# Redesigning a Nanobody Surface for a Peptidase Inhibitor Family I36 Protein

The target is a peptidase inhibitor family I36 protein from Microbacteriaceae; the sequence may be one domain of it.

Target sequence: MTALGASAASAAGPAVAPPPAAAAGESCWYAVDTGQSLCVTTGEDLVAAVAEEKGVLLIIPNGETVSGRKVDARREAALAPAGLLASTAVSTIYDDNNYGGGSYTMSVSSGSCATTAFGFTDIGPLGWYNRVSSFKSYGGCKTALFSSTNYGGSTTGYSTSLSSVGSMNDLAKSWRVSG

Starting nanobody sequence: QVQLQESGGGLVQAGGSLTLSCAVSGLTLGITAMGWFRQAPGKEREFVAAIAWIGGSTYYTDSVKGRFTISRDNAKNTVFLQMNSLKPEDTAVYYCAARNEVTPDSYSLRSLYKYWGQGTQVTVSS

The two are predicted to dock like this:
């Protein structure tokens, strides 16, 4: 009868689950609005693993490389049986220049860079302090990296992709994505 | 533009209850969280509570946990702060705020809230 313990109840529940820390040689995904995540060894098919292990269709533009593996839209369509929830990638950061090495992909289940910005004010808990060498953005998004937490310090400025972050190499501490 | 209007403030005795409301109007597409902040005389504006627009997760500063509840009514574009067991220390101007960024690692960071109401006074007498 009285099971109306929704968001109005004591609200002692936690925020979305915290993002996983990525080890060297890992490629991770985190949905910033749901808290779902998965890490795989770089070289593995992240999109397939996310569908199989989390029941989420991670949407990334066809032909992009996000875990050392090129995304194939036909394969994504084959993984999308009725009922899978979608999460759309907005940005991927990479350990090496030219979109190489380990990676971390941020996605959203709702909204887009047309109306919303996304980010981590501190990428230390992700295991990514001072590791970013390149990045990609998707779906009209642009990415900026910052040398201090809370989007402070020096910045790459906003770009759709950078195959090298130049003078910001090994300096990034926060990561913001917007339109 | 998003516009926020607080109401429900007033004078209440210690131990009493009060409900603040925040009417949200204008272009609300892209709002990712709503929050309440408060400012006592001579002090900086401080975080009280926030609610994520998607998923409904809630966050509270320690001094109000168990006493205050933030909620929303999507049908009326309204956010509420239910304040129970009020103390004189809760006396402040309360501000409703909104942000259009998703930052799962921080809901209490004041600088990320882009839109603000004008505030409503809450006074708790002993």
């Amino acid at each position: 009868m009285t099971a109306l313990g929704a968001s109005a109840a004591s609200a002692a529940g936690p925020a979305v689950a915290p993002p996983p820390a990525a080890a060297a040689g890992e490629s991770c995904w985190y949905a910033v609005d749901t808290g779902q995540s998965l890490c795989v060894t770089t070289g593995e098919d992240l999109v397939a693993a996310v569908a199989e292990e989390k029941g989420v269709l991670l949407i990334i533009p066809n032909g992009e490389t996000v875990s050392g593996r090129k995304v194939d839209a036909r394969r994504e369509a084959a993984l999308a049986p009725a009922g899978l929830l979608a999460s759309t990638a907005v940005s991927t950061i990479y350990d090496d220049n030219n979109y190489g090495g380990g990676s971390y992909t941020m996605s959203v289940s709702s909204g887009s860079c047309a109306t919303t910005a996304f980010g981590f004010t501190d990428i230390g808990p992700l295991g990514w302090y001072n590791r970013v060498s390149s990045f990609k953005s998707y779906g009209g998004c642009k990415t900026a990296l910052f040398s201090s937490t809370n989007y402070g310090g020096s910045t790459t400025g906003y770009s759709t992709s950078l195959s090298s972050v130049g003078s910001m190499n090994d300096l990034a501490k926060s990561w913001r994505v917007s339109g | 533009q998003v516009q926020l209007q607080e109401s429900g403030g007033g004078l209440v005795q210690a131990g009493g209850s009060l409900t603040l409301s925040c009417a949200v109007s204008g272009l609300t597409l892209g709002i990712t969280a709503m929050g309440w902040f408060r400012q006592a005389p001579g002090k900086e504006r401080e975080f009280v509570a926030a609610i994520a627009w998607i998923g409904g997760s809630t966050y509270y500063t320690d001094s109000v946990k168990g006493r205050f509840t933030i909620s929303r009514d999507n049908a009326k574009n309204t956010v509420f702060l239910q304040m129970n067991s009020l103390k004189p220390e809760d006396t402040a101007v309360y501000y409703c705020a909104a942000r259009n960024e998703v930052t799962p690692d921080s809901y209490s960071l004041r600088s990320l809230y882009k839109y603000w109401g004008q505030g409503t006074q809450v006074t708790v007498s002993s």

Every structure and outcome here is computed, not measured, so experiments might show different effects on binding.

## T32R and L109Y

Two binder loops change at once in this round. In CDR1, T32 only grazes the target's T116; in CDR3, L109 packs against the target's N150. Can a long, charged arginine and an aromatic tyrosine do more there?

The pair ranks worse than the starting design, which remains the best design so far. The model reaches no pose it trusts, so the new contacts can't be read. Perhaps the added bulk is hard to seat, but the round doesn't say which mutation matters.

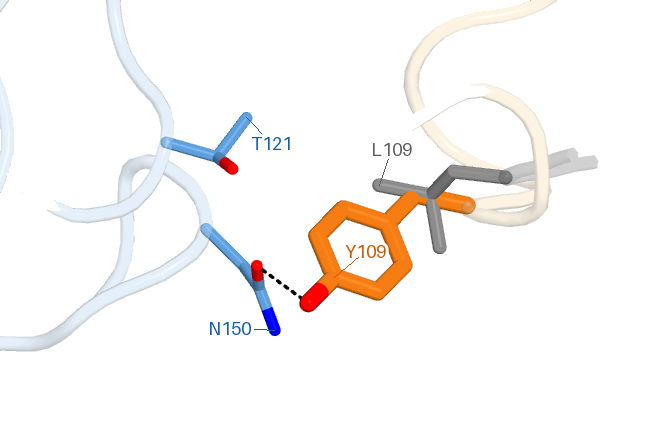
L109Y near target residues T121 and N150, with the old side chain in gray, the new one in orange and the target's residues in blue. Each close-up shows one of several predicted models, with close polar atoms joined by dashes; the description keeps to bonds found in a majority of the models.

## G56S and T103Y

Binder residue G56, in CDR2, has no lasting contact with the target. T103, in CDR3, packs on the target's T121. What happens when the first gains a small hydroxyl and the second a large aromatic ring?

The calculation strongly disfavors this pair, and the starting design stays in place. The predicted placement is too uncertain to interpret. A tyrosine may simply be too large for the spot where threonine meets T121, though G56S is not tested separately.

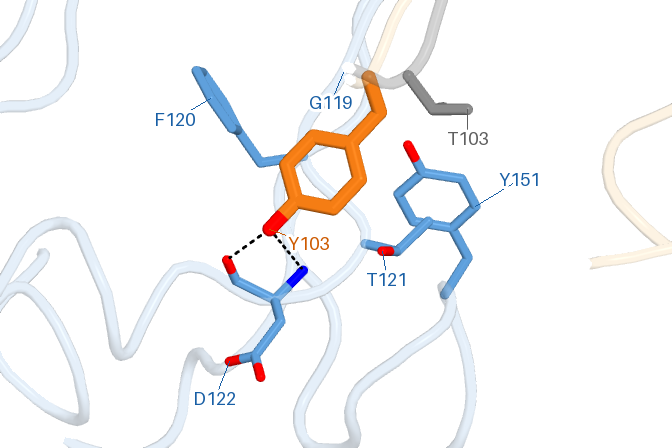
T103Y near target residues G119, F120, T121, D122 and Y151.

## G30R and L112P

G30 in CDR1 lightly brushes the target's T115 and T116, while L112 in CDR3 rests on the target's Y151. Would arginine at the first position and proline at the second hold the binder in place?

In silico the double mutant underperforms by a wide margin, and it is set aside. No reliable interface emerges. Arginine brings bulk and charge, and proline gives up some of leucine's nonpolar surface; either could contribute.

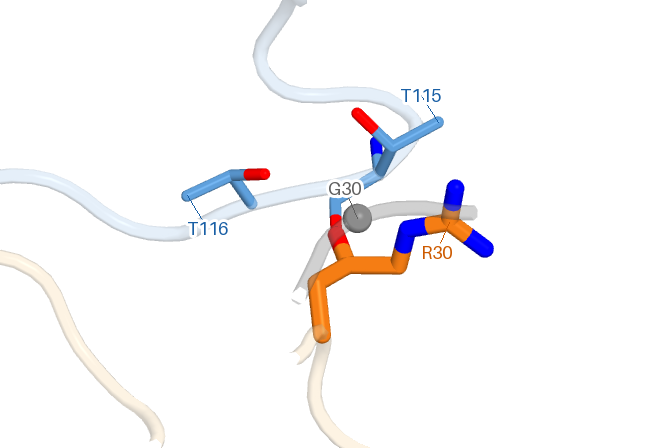
G30R near target residues T115 and T116.

## N100A and D105N

Both mutations fall in CDR3. N100 forms a backbone-to-backbone hydrogen bond with the target's A117. D105 packs on F120 and T121, and its side chain hydrogen-bonds to T121 and to the backbone of T121 and D122. Asparagine is close to aspartate in size but uncharged: is that close enough?

The pair comes out far behind in the prediction, so the starting design is kept. With no dependable pose, the fate of those hydrogen bonds is unknown. Losing the negative charge at 105 may weaken the polar contacts, but N100A could also be responsible.

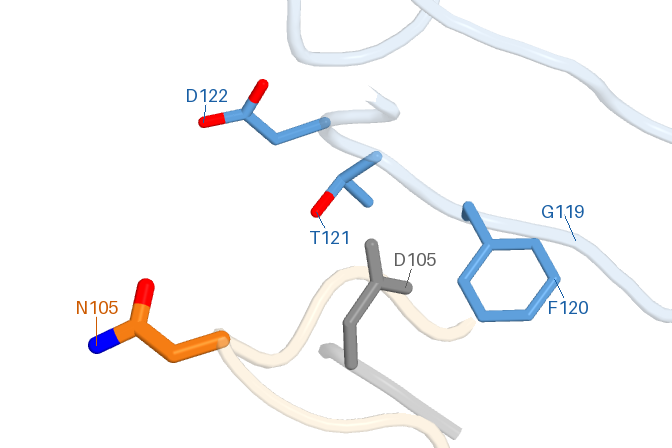
D105N near target residues G119, F120, T121 and D122.

## G30S and T32S

Back in CDR1, G30 lightly touches the target's T115 and T116, and T32 lightly touches T116. Both become serine, small and polar. Does such a modest change register?

The predicted effect is neutral: the variant ranks about level with the starting design and does not replace it. S30 still grazes T115, and S32 has no lasting contact. Since these positions contribute little before or after, a small change in side chain probably has little to act on.

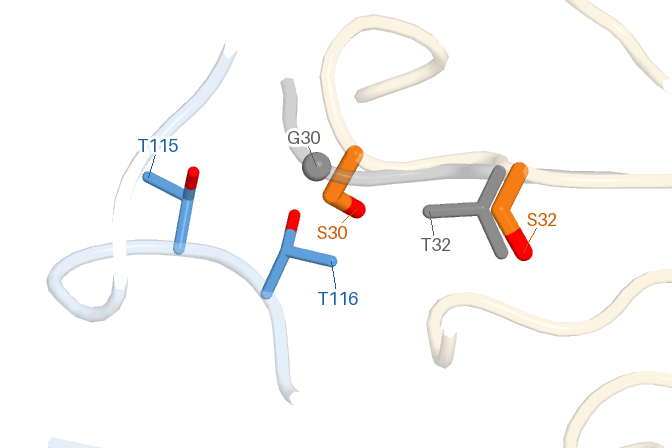
G30S and T32S near target residues T115 and T116.

## L29W and I51E

Neither L29 in CDR1 nor I51 in CDR2 has a steady contact with the target. One becomes a large aromatic tryptophan, the other a charged glutamate. Can residues outside the interface still move the ranking?

Here they barely do. The calculation neither favors nor disfavors the pair, and the starting design carries on. The binder's pose shifts, yet W29 and E51 still make no steady contact, which fits the flat result.

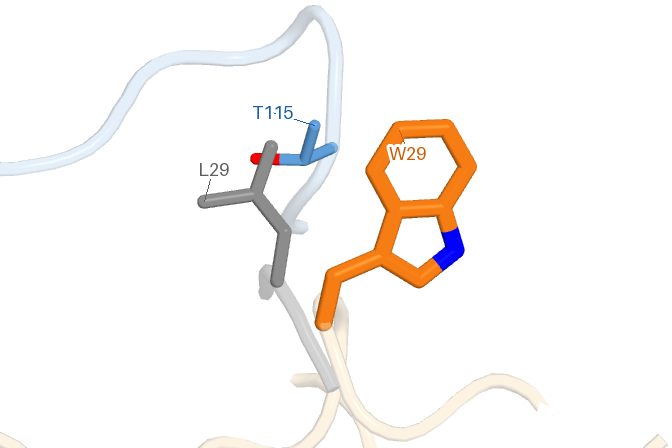
L29W near target residue T115.

## N100D and P104T

N100 again offers its backbone hydrogen bond to the target's A117. P104, also in CDR3, packs on a nonpolar patch of the target: Y30, V32 and F120. What if N100 becomes charged and P104 becomes a polar threonine?

The predicted effect is strongly negative, and neither mutation is kept. The model cannot place the variant with confidence. Threonine's hydroxyl may suit that nonpolar patch poorly, though N100D changes at the same time.

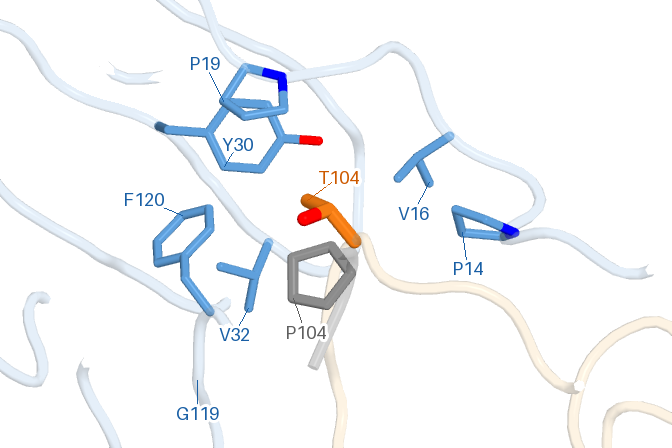
P104T near target residues P14, V16, P19, Y30, V32, G119 and F120.

## P104V and D105E

This round keeps the chemical character at two neighboring CDR3 positions. P104, on Y30, V32 and F120, becomes another nonpolar residue. D105, with its hydrogen bonds at T121 and D122, keeps its negative charge but gains length. Is character enough, or does shape count too?

The variant ranks far worse, leaving the starting design ahead. Its pose is again unreliable. Matching polarity and charge does not rescue the pair, so size or shape probably matters at one or both positions.

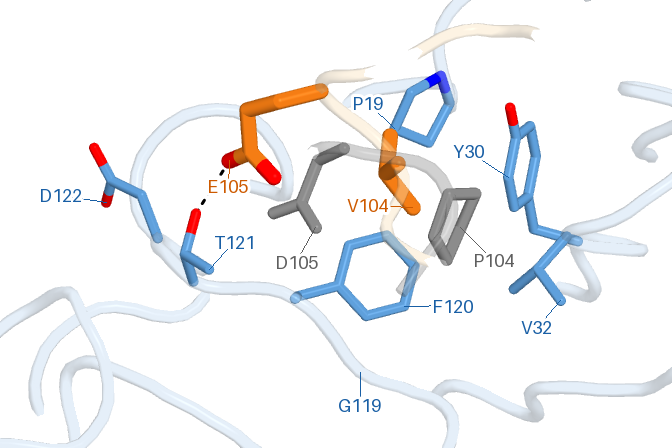
P104V and D105E near target residues P19, Y30, V32, G119, F120, T121 and D122.

## N100Y and P104T

P104T returns, this time beside an aromatic residue at 100. The residues replaced are the same: N100, bonded through its backbone to A117, and P104, packed on Y30, V32 and F120. Does a tyrosine change the picture?

It does not: the pair is heavily disfavored by the calculation, and the starting design stands. No trustworthy contacts can be listed. The polar threonine on a nonpolar patch remains a plausible problem, but it has yet to be tested alone.

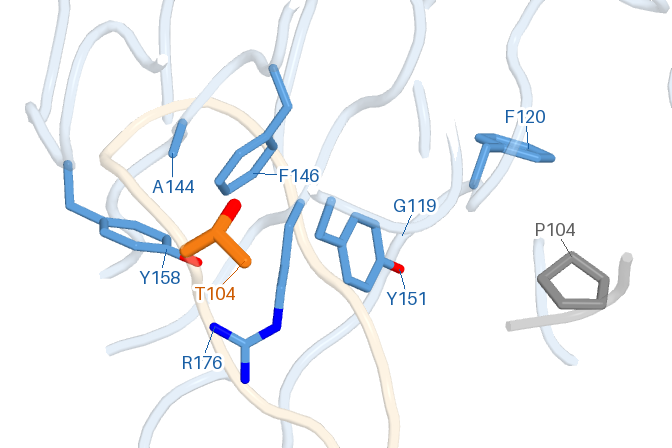
P104T, with the variant laid onto the earlier design's pose, near target residues G119, F120, A144, F146, Y151, Y158 and R176.

## S57N and V102Y

S57 in CDR2 packs on the target's A15. V102 in CDR3 packs on V32 and F118, and its backbone hydrogen-bonds with the backbones of A117 and G119. Does a larger amide at 57, with an aromatic ring at 102, help or crowd the interface?

The pair outperforms the starting design in silico and becomes the best design so far, with both mutations carried forward. N57 still packs on A15. Y102 keeps its backbone bonds and now reaches V32, D33, V108, T116 and F118. Its larger aromatic surface probably helps, although N57 may share in the gain.

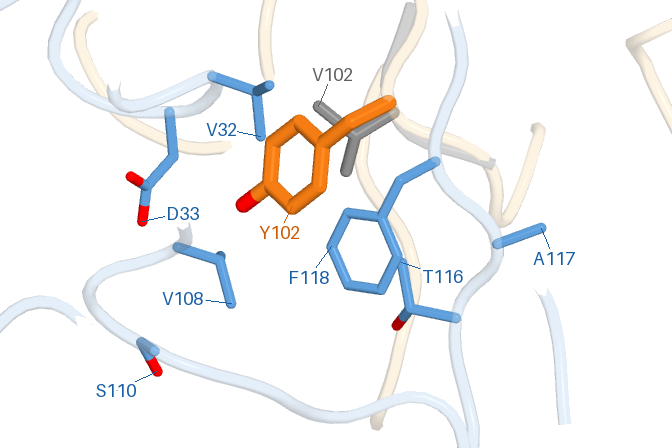
V102Y near target residues V32, D33, V108, S110, T116, A117 and F118.

## S106F and L112R

In the updated design, S106 in CDR3 just touches the target's T121, and L112 just touches T121 and Y151. Could a large aromatic residue and a long charged one turn these light contacts into firm ones?

The prediction places this variant far behind, and both mutations are dropped. The modeled pose is not dependable. Bulk at 106 or charge at 112 may be poorly tolerated, and the round cannot separate them.

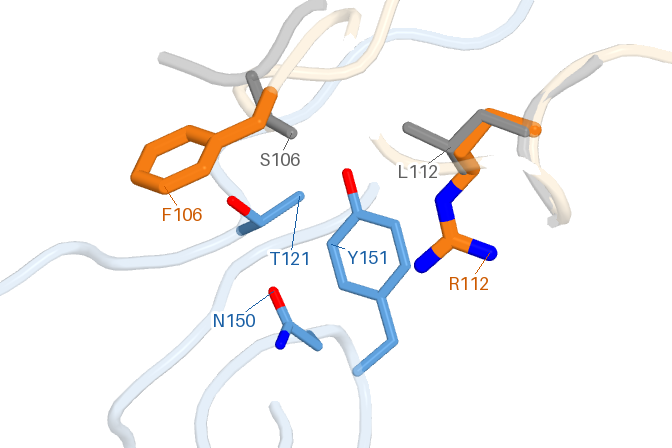
S106F and L112R, with the variant laid onto the earlier design's pose, near target residues T121, N150 and Y151.

## G55L and S106G

G55 in CDR2 has no steady contact with the target, and S106 still only skims T121. The first gains a nonpolar side chain; the second loses its side chain. Which way does the balance tip?

This round comes out ahead in the prediction, so L55 and G106 join the best design so far. L55 packs on V16, D33 and T34, while G106 touches T121 as lightly as before. The pose shifts: some contacts at T115 and T116 are lost, but N100 gains a backbone hydrogen bond to T116 and L109 packs on T121. New nonpolar surface at 55 is a likely contributor.

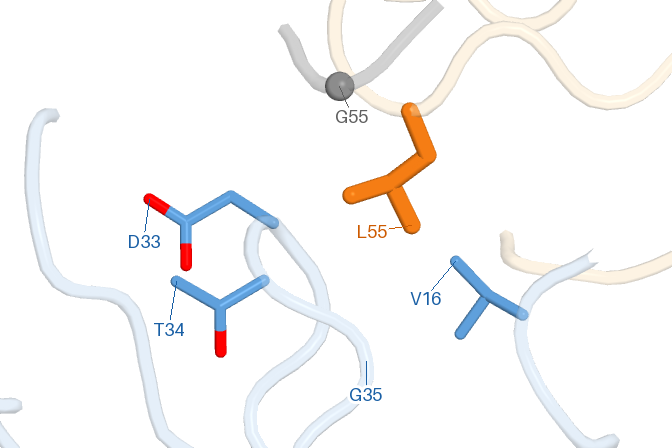
G55L near target residues V16, D33, T34 and G35.

## L55Y and D105M

The newly added L55 packs on V16, D33 and T34; D105 still holds T121 and D122 through its hydrogen bonds. Can tyrosine replace leucine, and can uncharged methionine replace aspartate?

The double mutant ranks far worse and is not adopted. Its contacts cannot be read with confidence. Methionine cannot reproduce aspartate's side-chain hydrogen bonds, a likely cost, but L55Y may add its own.

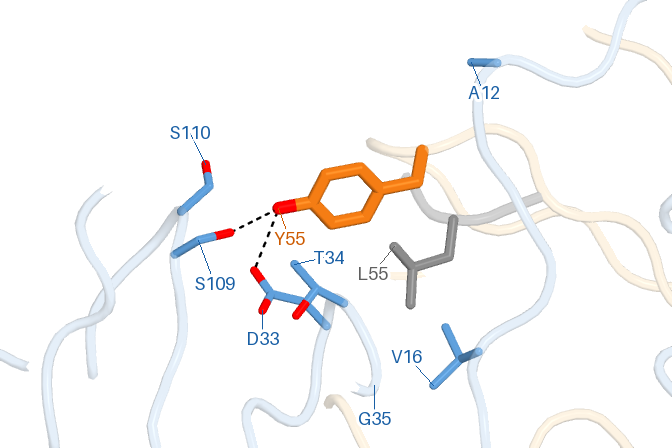
L55Y near target residues A12, V16, D33, T34, G35, S109 and S110.

## D105S and L109A

D105 now becomes serine, which is polar but smaller and uncharged. L109, which packs on T121 and N150, is trimmed to alanine. How much of each side chain is needed?

The predicted effect is strongly negative, so the best design so far is unchanged. No confident interface forms. Both replacements are smaller, and lost contact on either side could explain the drop.

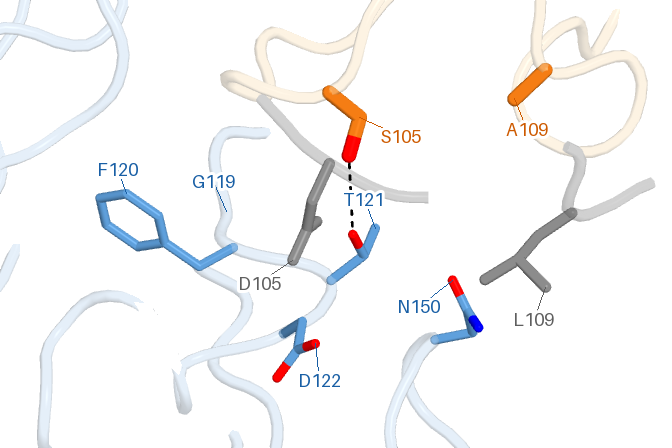
D105S and L109A near target residues G119, F120, T121, D122 and N150.

## A52S and S108G

Neither A52 in CDR2 nor S108 in CDR3 makes a steady contact with the target. Can exchanging them for serine and glycine matter?

The calculation favors the change, and S52 and G108 are both carried forward. Neither touches the target afterward. Instead, I54 now packs on D33 and L112 packs on T121. The mutations may act indirectly, but the contacts don't show how.

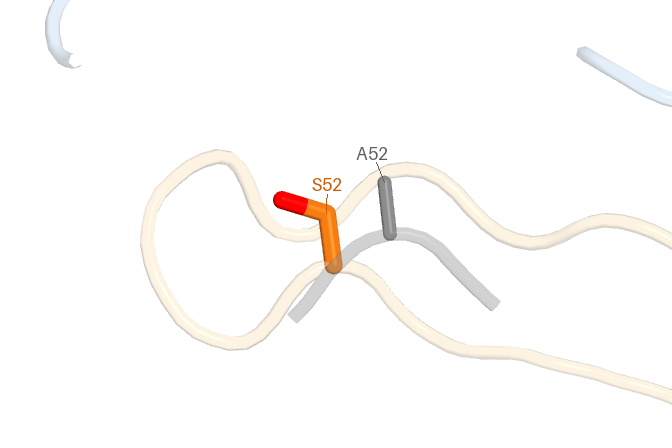
A52S, with no target residue close enough to be drawn.

## I54S and N100R

I54 in CDR2 packs on the target's D33, and N100 hydrogen-bonds to T116 through its backbone. What follows when the first becomes small and polar and the second long and positively charged?

The variant falls far behind in silico and is rejected. This time the pose can be read. S54 has no steady contact, while R100 bonds backbone to backbone with A117. E101 gains contacts with Y151 and R176, but L55 and N57 lose contacts with V16, and Y102 loses its hydrogen bond to the backbone of S110. Serine's smaller nonpolar surface may contribute, alongside any effect of R100.

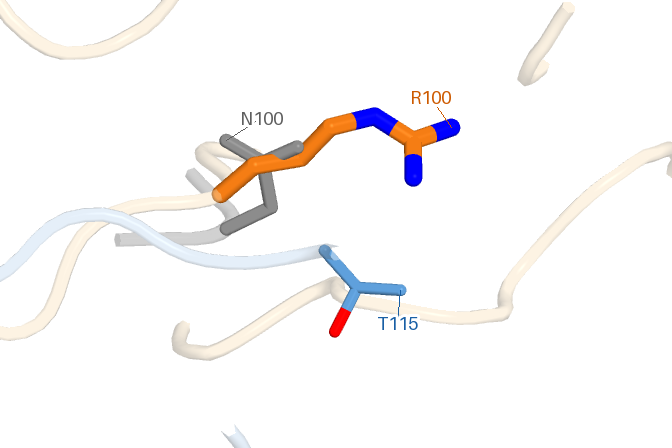
N100R near target residue T115.

## I54P and P104A

I54, packed on D33, becomes proline. P104, packed on Y30, V32 and F120, becomes alanine, which is nonpolar but smaller. Is a partial contact sufficient?

The pair ranks worse, and the best design so far keeps I54 and P104. P54 only grazes D33. A104 still packs on Y30 and F120 and gains a backbone bond with G119, but loses V32. The pose shifts, and L55 and N57 lose contacts with V16 and A15. Reduced nonpolar surface is a reasonable explanation, without dividing the blame.

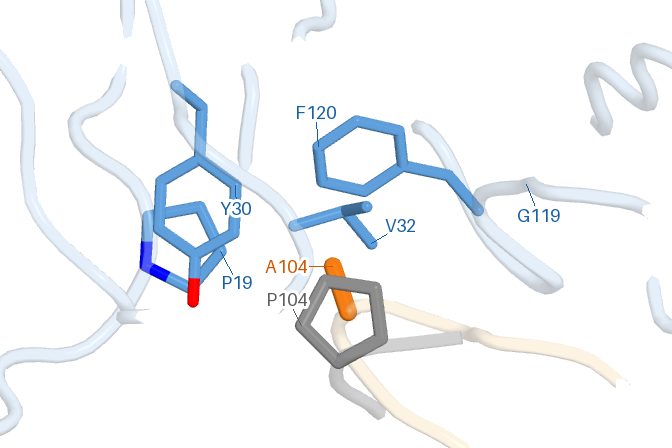
P104A near target residues P19, Y30, V32, G119 and F120.

## The final design

The overall best design carries A52S, G55L, S57N, V102Y, S106G and S108G, and is predicted to rank far better than the start.

Final nanobody sequence: QVQLQESGGGLVQAGGSLTLSCAVSGLTLGITAMGWFRQAPGKEREFVAAISWILGNTYYTDSVKGRFTISRDNAKNTVFLQMNSLKPEDTAVYYCAARNEYTPDGYGLRSLYKYWGQGTQVTVSS

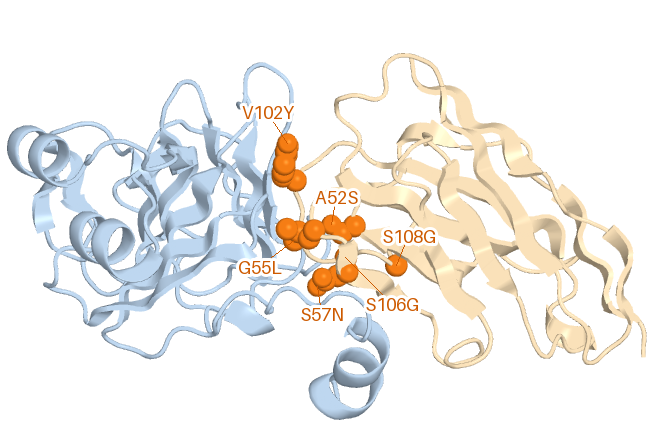
The whole final complex, with the target in pale blue, the binder in pale orange and the side chains that differ from the start as orange spheres.

## What this target wants from a binder

The predictions favor a CDR3-led interface supported by CDR2. At 102, a large aromatic side chain suits the target's V32, V108 and F118, while the backbone pairs with A117 and G119. At 104, proline is best kept against Y30, V32 and F120: threonine, valine and alanine all accompany losses, though never alone. At 105, aspartate is the safest choice beside T121 and D122, since asparagine, glutamate, methionine and serine all appear in losing pairs.

In CDR2, the predictions favor nonpolar residues at 54 and 55, near V16, D33 and T34, and asparagine at 57, near A15 and V16. Leucine is the sounder choice at 109 and 112. E101 forms a salt bridge with the target's R176 and is never varied, so keeping it is a precaution, not a tested lesson.

What to avoid is less certain, because mutations came in pairs. Bulk at 103 or 106, arginine at 30 or 32, and any of the replacements tried at 100 are all suspect. Small residues at 30 and 32 appear neutral, and glycine at 106 is compatible with a gain. Finally, the changes at 52 and 108 are a reminder that a predicted improvement can come without any direct contact to explain it.